# Side-chain choices at a nanobody interface with a protein adenylyltransferase

The starting design was a 122-residue nanobody (VHH) that sat against a protein adenylyltransferase mainly through CDR2 and CDR3.

Target sequence: MYVIETLRRHGKEIRERFSVRRMGVFGSYARGDQREGSDVDILVEFDKPTFDNFMDLSIYLKDLLGKEVDLVTPNSLSPYIRPMVEKEVVWCG

Starting nanobody: QVQLVESGGGLVQAGGSLRLSCAASGRTFSKAGMAWFRRAPGKEREFVAAISWDGGTIYYTDSVKGRFTISRDHAKNTVSLQMNSLRPEDTAVYYCAAMEFGEESRGIDLSWGQGTRVTVSA

This is the structural model for those sequences.
């Protein structure tokens, strides 16, 4: 499965259903060094960051990708790792 | 600064039950969503259950649905996970998380506990 391509293909639905401003992939799937069973690390900026939007998006992405998803917002990144994530993230829309 | 402290882990035989508890220290999580995650040996952390700040919305991962129950007590600022019909594959370190959604952040802030170990023997 091509994670980044799949996310881009569903970008309109994701933005409209979950109030997503933009979304990107970081970590092993952004670097291309993922192994079988690796979680997909996804960075999301919401227009409306609610509990329901966060949880519903997480479930949607797991179903869409058939993989475990680690969904984070920029504010949940530690100051230690945030610069590395921001440099490596591949935005999907 | 907020600290989350898990308790209630231990060793239990398959088919048994445990109740995990998570207490916030330092301040009240009156508007935070609360969640449990777990990390099994050799695996990455996975979602288990979540409950919204008002208790109106509850989520479970499929493998625990019908066996685990998340609940929260606003007066005590705690969240609990009742785990029934435990299986060896439920063996993991269980982590409590607080999910704060604030106007300042325009996102979420996550706070994590240190974890409590659950071992389910065959």
């Amino acid at each position: 499965m091509y994670v980044i391509e799949t996310l881009r293909r569903h970008g309109k639905e994701i933005r409209e259903r979950f109030s997503v401003r933009r979304m990107g992939v970081f970590g092993s799937y952004a670097r291309g060094d993922q192994r079988e069973g690796s979680d997909v690390d996804i960075l999301v900026e919401f227009d409306k960051p609610t509990f329901d939007n966060f949880m519903d998006l997480s479930i949607y992405l797991k179903d869409l990708l058939g993989k475990e998803v680690d969904l984070v917002t920029p504010n949940s990144l530690s100051p230690y790792i945030r610069p590395m994530v921001e440099k490596e993230v591949v935005w999907c829309g | 600064q907020v600290q989350l402290v898990e308790s209630g882990g231990g060793l239990v035989q398959a088919g048994g039950s445990l109740r995990l508890s998570c207490a916030a220290s330092g301040r009240t999580f009156s508007k935070a969503g609360m969640a449990w995650f777990r990390r099994a040996p050799g695996k990455e952390r996975e979602f288990v259950a979540a409950i919204s700040w008002d208790g109106g919305t509850i989520y479970y991962t499929d493998s625990v649905k019908g066996r685990f129950t998340i609940s929260r007590d606003h007066a005590k600022n705690t969240v609990s996970l009742q785990m029934n019909s435990l299986r060896p594959e439920d063996t993991a370190v269980y982590y409590c998380a607080a999910m704060e959604f604030g106007e300042e952040s325009r996102g979420i802030d996550l706070s994590w506990g240190q974890g409590t170990r659950v071992t389910v023997s065959a």

Numbering runs sequentially along each chain and follows no antibody scheme. All structures and binding outcomes here were computed with a model, not measured.

The site centered on a hydrophobic helical patch formed by target F51, F54 and M55. Binder F47, A50, S52, T57 and Y59 covered part of it, while M99, F101 and I108 reached it from CDR3. That loop also extended to target R21, P49, T50, T73 and N75. Each mutant was made from, and compared with, the best design up to that point, called the working design.

## CDR3 along the target's loops and strands

D109V, in CDR3, ranked lower than the starting design. The aspartate had only grazed target N75, and the valine mutant could not be placed reliably on the target, so the contacts did not explain the loss.

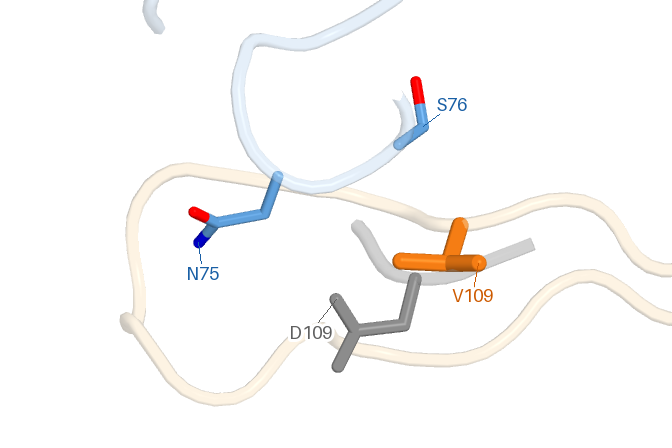
D109V beside target N75 and S76, with the old side chain in gray, the new one in orange and target residues in blue. In every panel, a dashed line is a polar contact in that particular model; the discussion ignores those that don't recur across predictions.

F101M left predicted binding about the same and was not kept. This CDR3 phenylalanine had rested against target P49, T50, F51 and F54. Methionine is also large and hydrophobic, which may have made it an adequate stand-in, although the mutant's pose was too uncertain to confirm that.

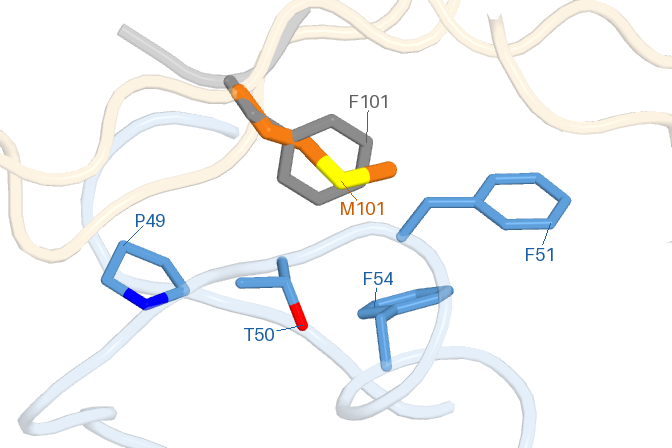
F101M with target P49, T50, F51 and F54.

The CDR3 pair R106Y and L110F was predicted to bind more tightly and became the working design. Binder R106 had lain against target R21, putting like charges together. Tyrosine kept that contact without the charge, added packing on target E45 and F46, and formed a backbone-to-backbone hydrogen bond with F46. Meanwhile, L110 had only brushed target S76, whereas F110 settled against F54. Binder E44 lost its packing on target D39. Both charge relief and extra aromatic packing were plausible benefits, but neither substitution was tested alone.

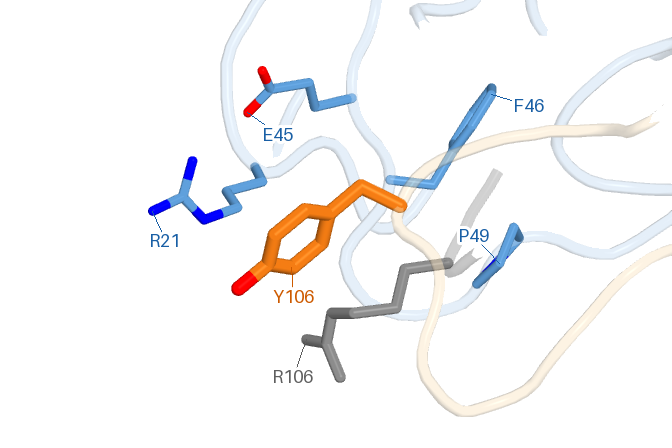
R106Y with target R21, E45, F46 and P49.

## Around the F51 helix and its flanks

I51W, in CDR2, was expected to hurt binding. Like the isoleucine, the tryptophan made only glancing contact with target F51, so its bulk bought no real packing. Binder Y59 gained a hydrogen bond to target D52, but T57 lost its packing on F51, suggesting that the large ring disturbed its neighbors.

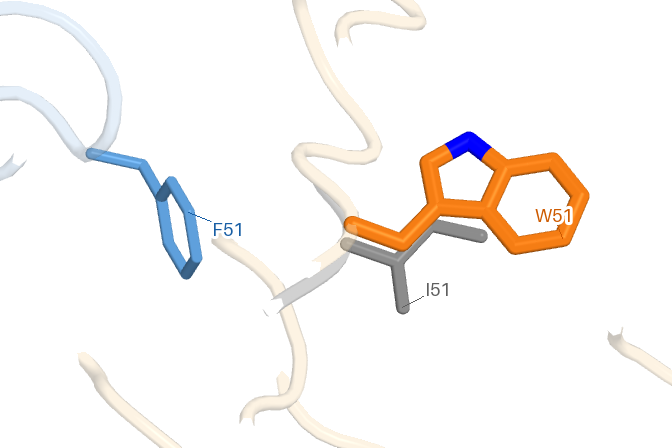
Binder substitution I51W near target F51.

Combining M99W with G107T in CDR3 gave a mutant that ranked far worse. M99 had nestled against target F51 and F54, while G107 had skimmed P49, T73 and N75. No dependable pose emerged. Both substitutions added bulk, so crowding was a reasonable guess, but this pair alone could not show where.

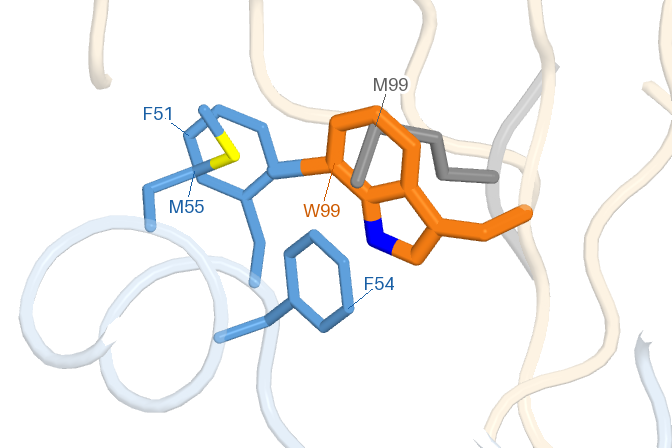
M99W with target F51, F54 and M55.

F101L ranked about level with the working design, which stayed as it was. In this background the phenylalanine contacted target P49, T50 and F51, and leucine retained only P49. Binder I108 picked up packing on P49 and T50, perhaps in compensation, while T57 drew away from F51. An aromatic ring at 101 appeared dispensable.

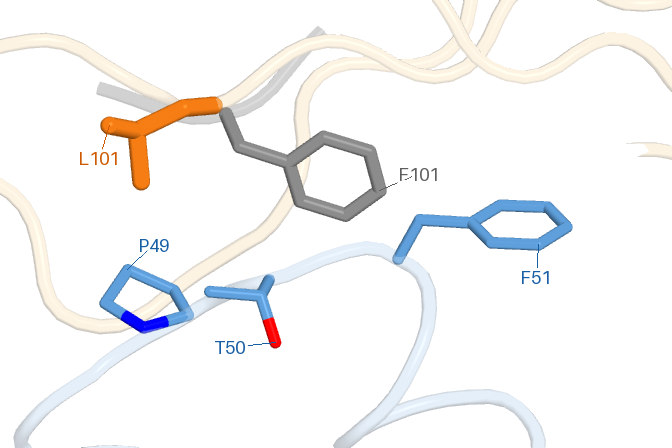
F101L with target P49, T50 and F51.

Y106V together with I108T was predicted to diminish binding sharply. Y106 had spanned target R21, E45 and F46, and I108 had packed against F54 and T73, with a backbone hydrogen bond to T73. Valine has much less reach than tyrosine, and threonine is smaller and more polar than isoleucine. Two CDR3 anchors may therefore have weakened together, though the mutant had no trustworthy pose to inspect.

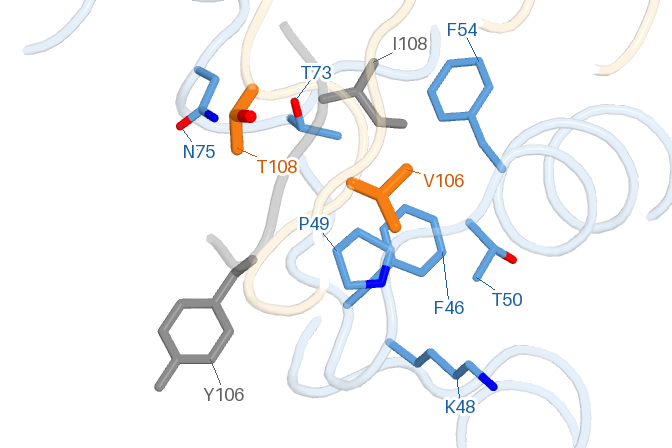
Y106V and I108T laid onto the earlier design's pose, among target residues including F46, P49, F54 and T73.

The mutant carrying Y59M in CDR2 and F101K in CDR3 ranked far lower. Y59 had stretched across target F51, M55, D56 and I59 and hydrogen-bonded to D56. Methionine offers neither its flat ring nor its hydroxyl, and lysine introduced a positive charge where F101 had met target P49, T50 and F51. Either could have been costly, and the binding geometry was unresolved.

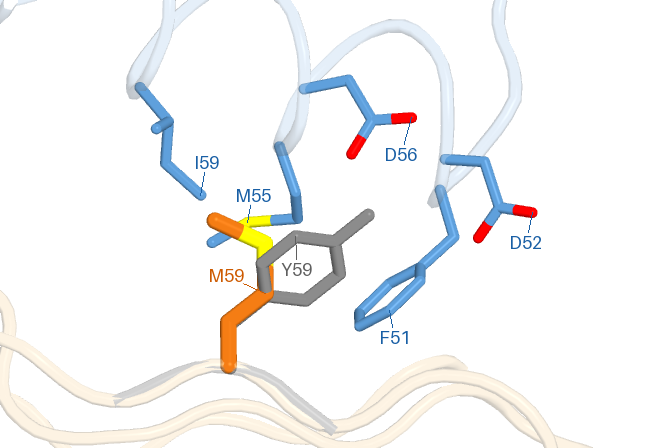
Y59M overlaid on the earlier design's pose, with target F51, D52, M55, D56 and I59.

M99W on its own was predicted to bind much more weakly, again without a reliable pose. It was thus enough to cause a large loss without G107T. A flexible methionine could probably fit against target F51 and F54 in a way that a broad, rigid indole could not.

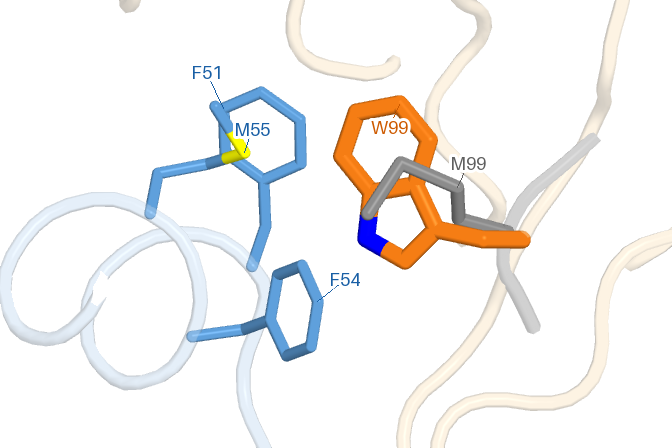
M99W laid onto the earlier design's pose, beside target F51, F54 and M55.

## The P49–T50 loop and nearby contacts

F101E was predicted to boost binding greatly, and it joined Y106 and F110 in the working design. Glutamate kept contact with target P49 and T50 but gave up F51. Binder I108 gained packing on P49 and T50, and T57 lost its packing on F51. Those same shifts had accompanied F101L without benefit, so they did not account for the gain. One possibility was that this spot at the edge of the hydrophobic patch suited a side chain with a nonpolar stem and a polar tip.

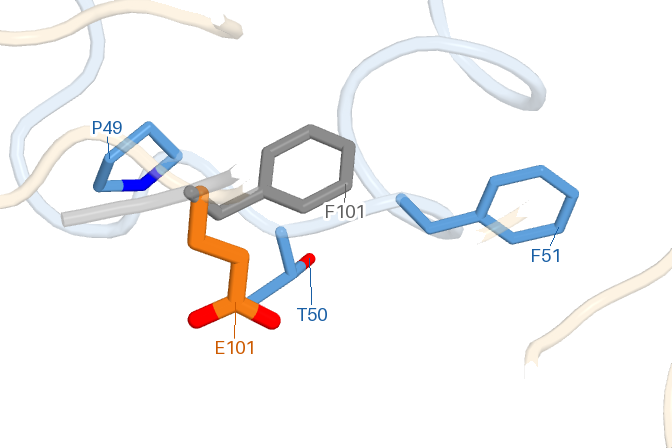
F101E with target P49, T50 and F51.

E101V ranked worse than the new working design. Valine held on to target P49 but no longer reached T50. Its short, branched side chain also lacks a polar end, consistent with the idea that hydrophobic contact alone did not make the most of this position.

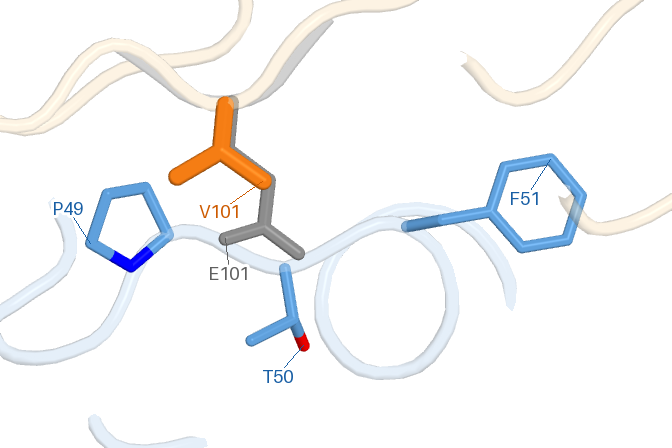
E101V with target P49, T50 and F51.

G33S in CDR1, paired with G102Y in CDR3, was expected to hurt. S33 turned a marginal contact with target F51 into packing, whereas Y102 only skirted P49 and N75. Binder T57 regained F51, and E101 formed a hydrogen bond to its backbone. Against that, I108 lost its packing on target T50 and D109 lost a hydrogen bond to N75. The CDR3 losses may have outweighed the gains, but neither substitution could be singled out.

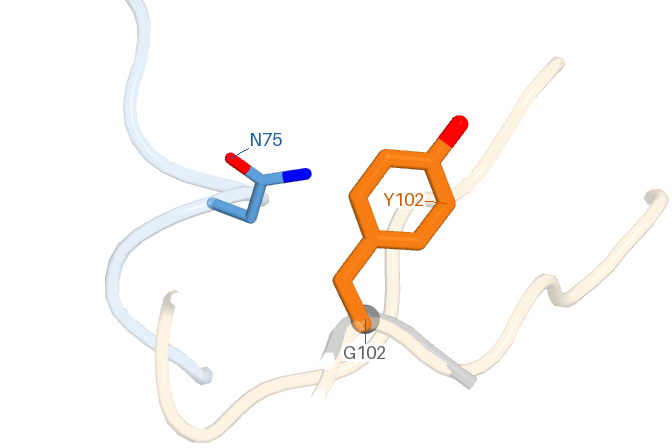
G102Y near target N75.

With S52L and I108S, predicted binding fell steeply. S52, in CDR2, had sat against target F51, and I108 had by now covered P49, T50 and F54. Leucine could have crowded the first site, and serine would have removed most of the hydrophobic surface at the second. Both remained conjectures, as the mutant's placement was uncertain.

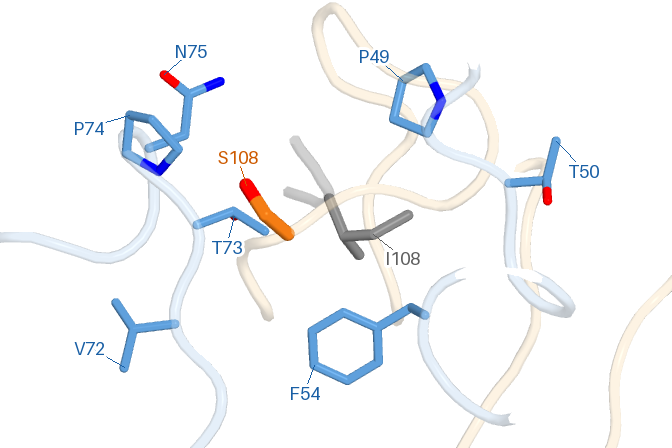
I108S overlaid on the earlier design's pose, among target residues including P49, T50, F54 and T73.

E101N plus D109L made little difference to the ranking and was not carried forward. N101 retained target P49 but not T50, and L109 gave up the aspartate's hydrogen bond and packing with N75. Binder S105 also lost a hydrogen bond to N75, while I108 gained a backbone one. Unless the substitutions offset each other, this suggested that a neutral polar residue could serve at 101 and that neither negative charge was essential.

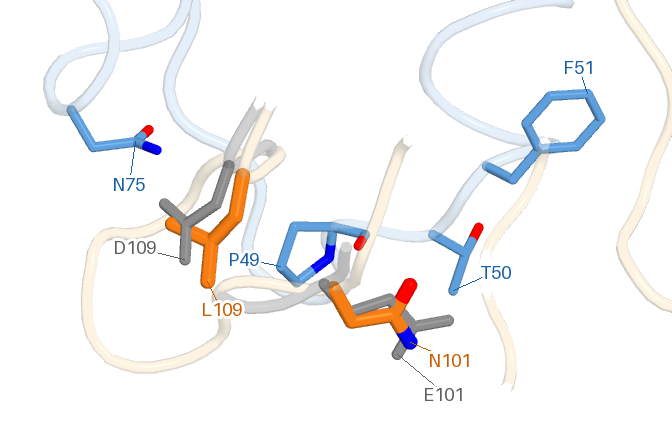
E101N and D109L with target P49, T50, F51 and N75.

## The CDR2 edge and the CDR3 backbone

T57N, in CDR2, was predicted to leave binding essentially unchanged, so threonine stayed. It had been only lightly in touch with target F51 and D52. Asparagine formed a hydrogen bond to D52, while binder D109 lost its packing on N75. Hydrogen bonds at an interface rim compete with water, which may be why this one brought no net benefit.

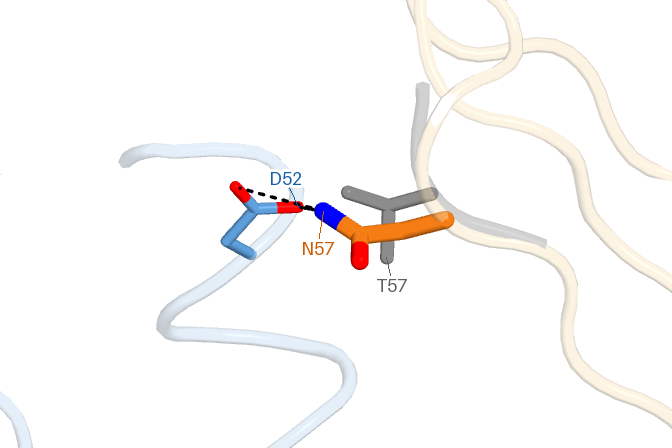
T57N beside target D52.

G102S ranked far higher and was added to the working design. Serine, like glycine, hardly met target P49, so direct contact did not explain the result. Binder E101 gained a hydrogen bond to the backbone of target F51, while S105 lost its hydrogen bond to N75 and I108 its packing on P49. The E101 bond had also appeared in the lower-ranking G33S/G102Y mutant, so it was no guarantee of improvement. Serine may have steadied CDR3 by restricting the backbone without adding tyrosine's bulk.

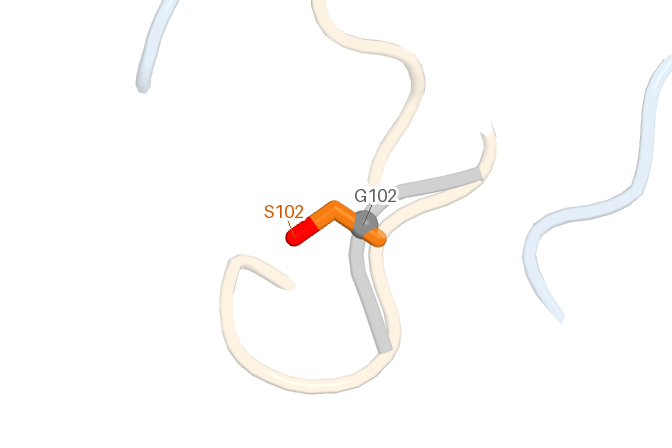
G102S, with no target residue close enough to be drawn.

D109P was expected to hurt badly, and it yielded no convincing pose. The aspartate had packed against target N75 and hydrogen-bonded to it, but losing those contacts had been tolerated in the E101N/D109L mutant. A likelier cause was proline's constrained backbone and missing amide hydrogen, which could have distorted the stretch between binder I108 and F110.

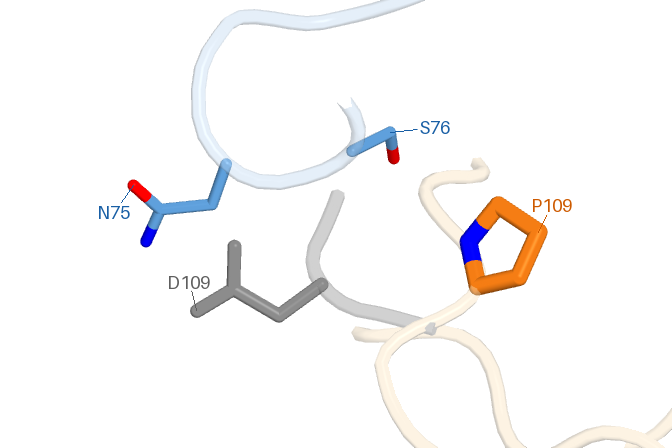
D109P laid onto the earlier design's pose, near target N75 and S76.

## Side chains facing F51 and F54

S52N with F110R was predicted to bind more weakly. N52 packed on target F51 as serine had, but R110 traded the phenylalanine's contact with F54 for a hydrogen bond to the backbone of L71. Binder T57 gained a hydrogen bond to target D52, and I108 a backbone one to S76. The polar additions apparently did not replace aromatic packing, although S52N could also have contributed to the loss.

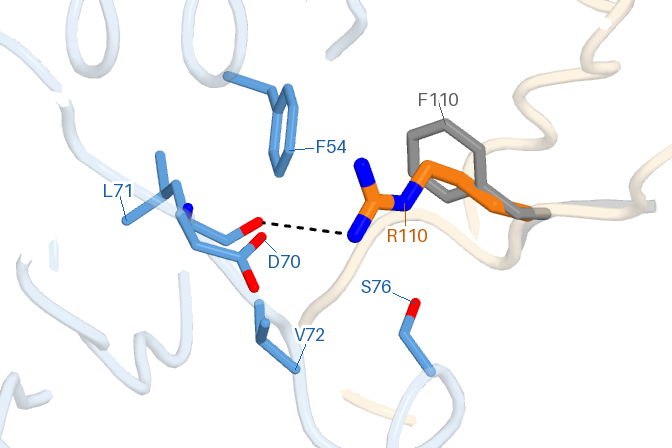
F110R with target F54, D70, L71, V72 and S76.

I108L ranked lower. Leucine preserved the packing on target F54 and the backbone hydrogen bond to T73 but lost T50, while binder S105 recovered its hydrogen bond to N75. Since the two side chains are isomers, the difference pointed to shape, with isoleucine's branch near the backbone probably fitting this site better.

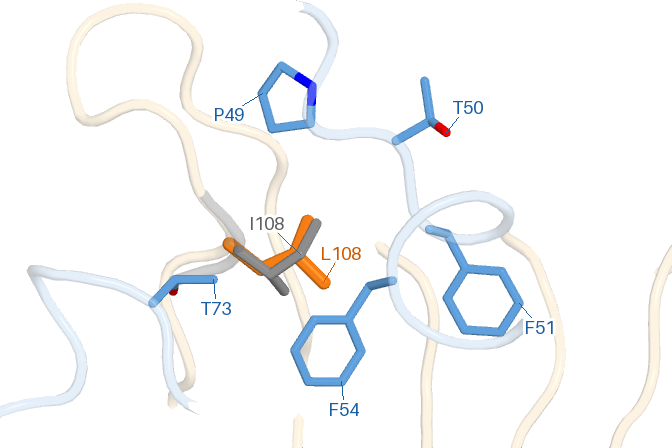
I108L with target P49, T50, F51, F54 and T73.

## The whole interface

The best design overall carried F101E, G102S, R106Y and L110F, all in CDR3. It ranked far higher than the start, and its interface was predicted with confidence.

Final nanobody: QVQLVESGGGLVQAGGSLRLSCAASGRTFSKAGMAWFRRAPGKEREFVAAISWDGGTIYYTDSVKGRFTISRDHAKNTVSLQMNSLRPEDTAVYYCAAMEESEESYGIDFSWGQGTRVTVSA

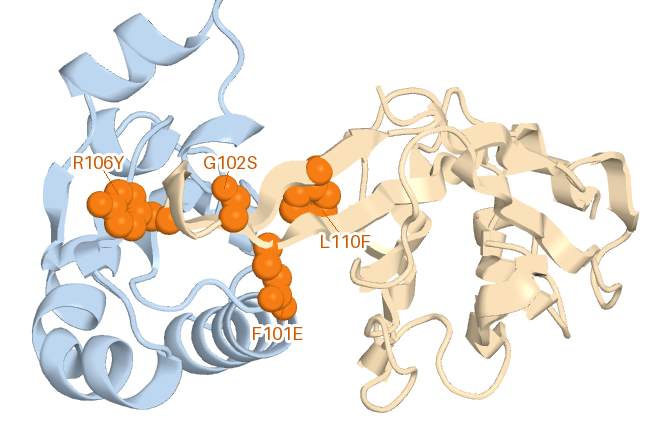
The final complex, with the target in pale blue, the binder in pale orange and the side chains that differ from the start as orange spheres.

The predictions favored close-fitting hydrophobic cover for target F51, F54 and M55: a flexible methionine at binder position 99, isoleucine at 108, and aromatic rings at 59 and 110. They also favored tyrosine over arginine at 106, beside target R21 and the E45–F46 strand. The evidence for 59, 106 and 110 came only from paired substitutions, and F47 and A50 contacted the patch but were never varied. Near target P49 and T50, the preference was for a polar residue at 101, with glutamate best supported, followed by a small serine at 102.

The predictions argued against tryptophan at binder positions 51 and 99, proline or valine at 109, and even the conservative leucine at 108. Mutants that included a small polar residue at 108 or arginine at 110 also ranked lower. Extra hydrogen bonds alone were a poor guide, especially when they came at the expense of packing around the hydrophobic patch.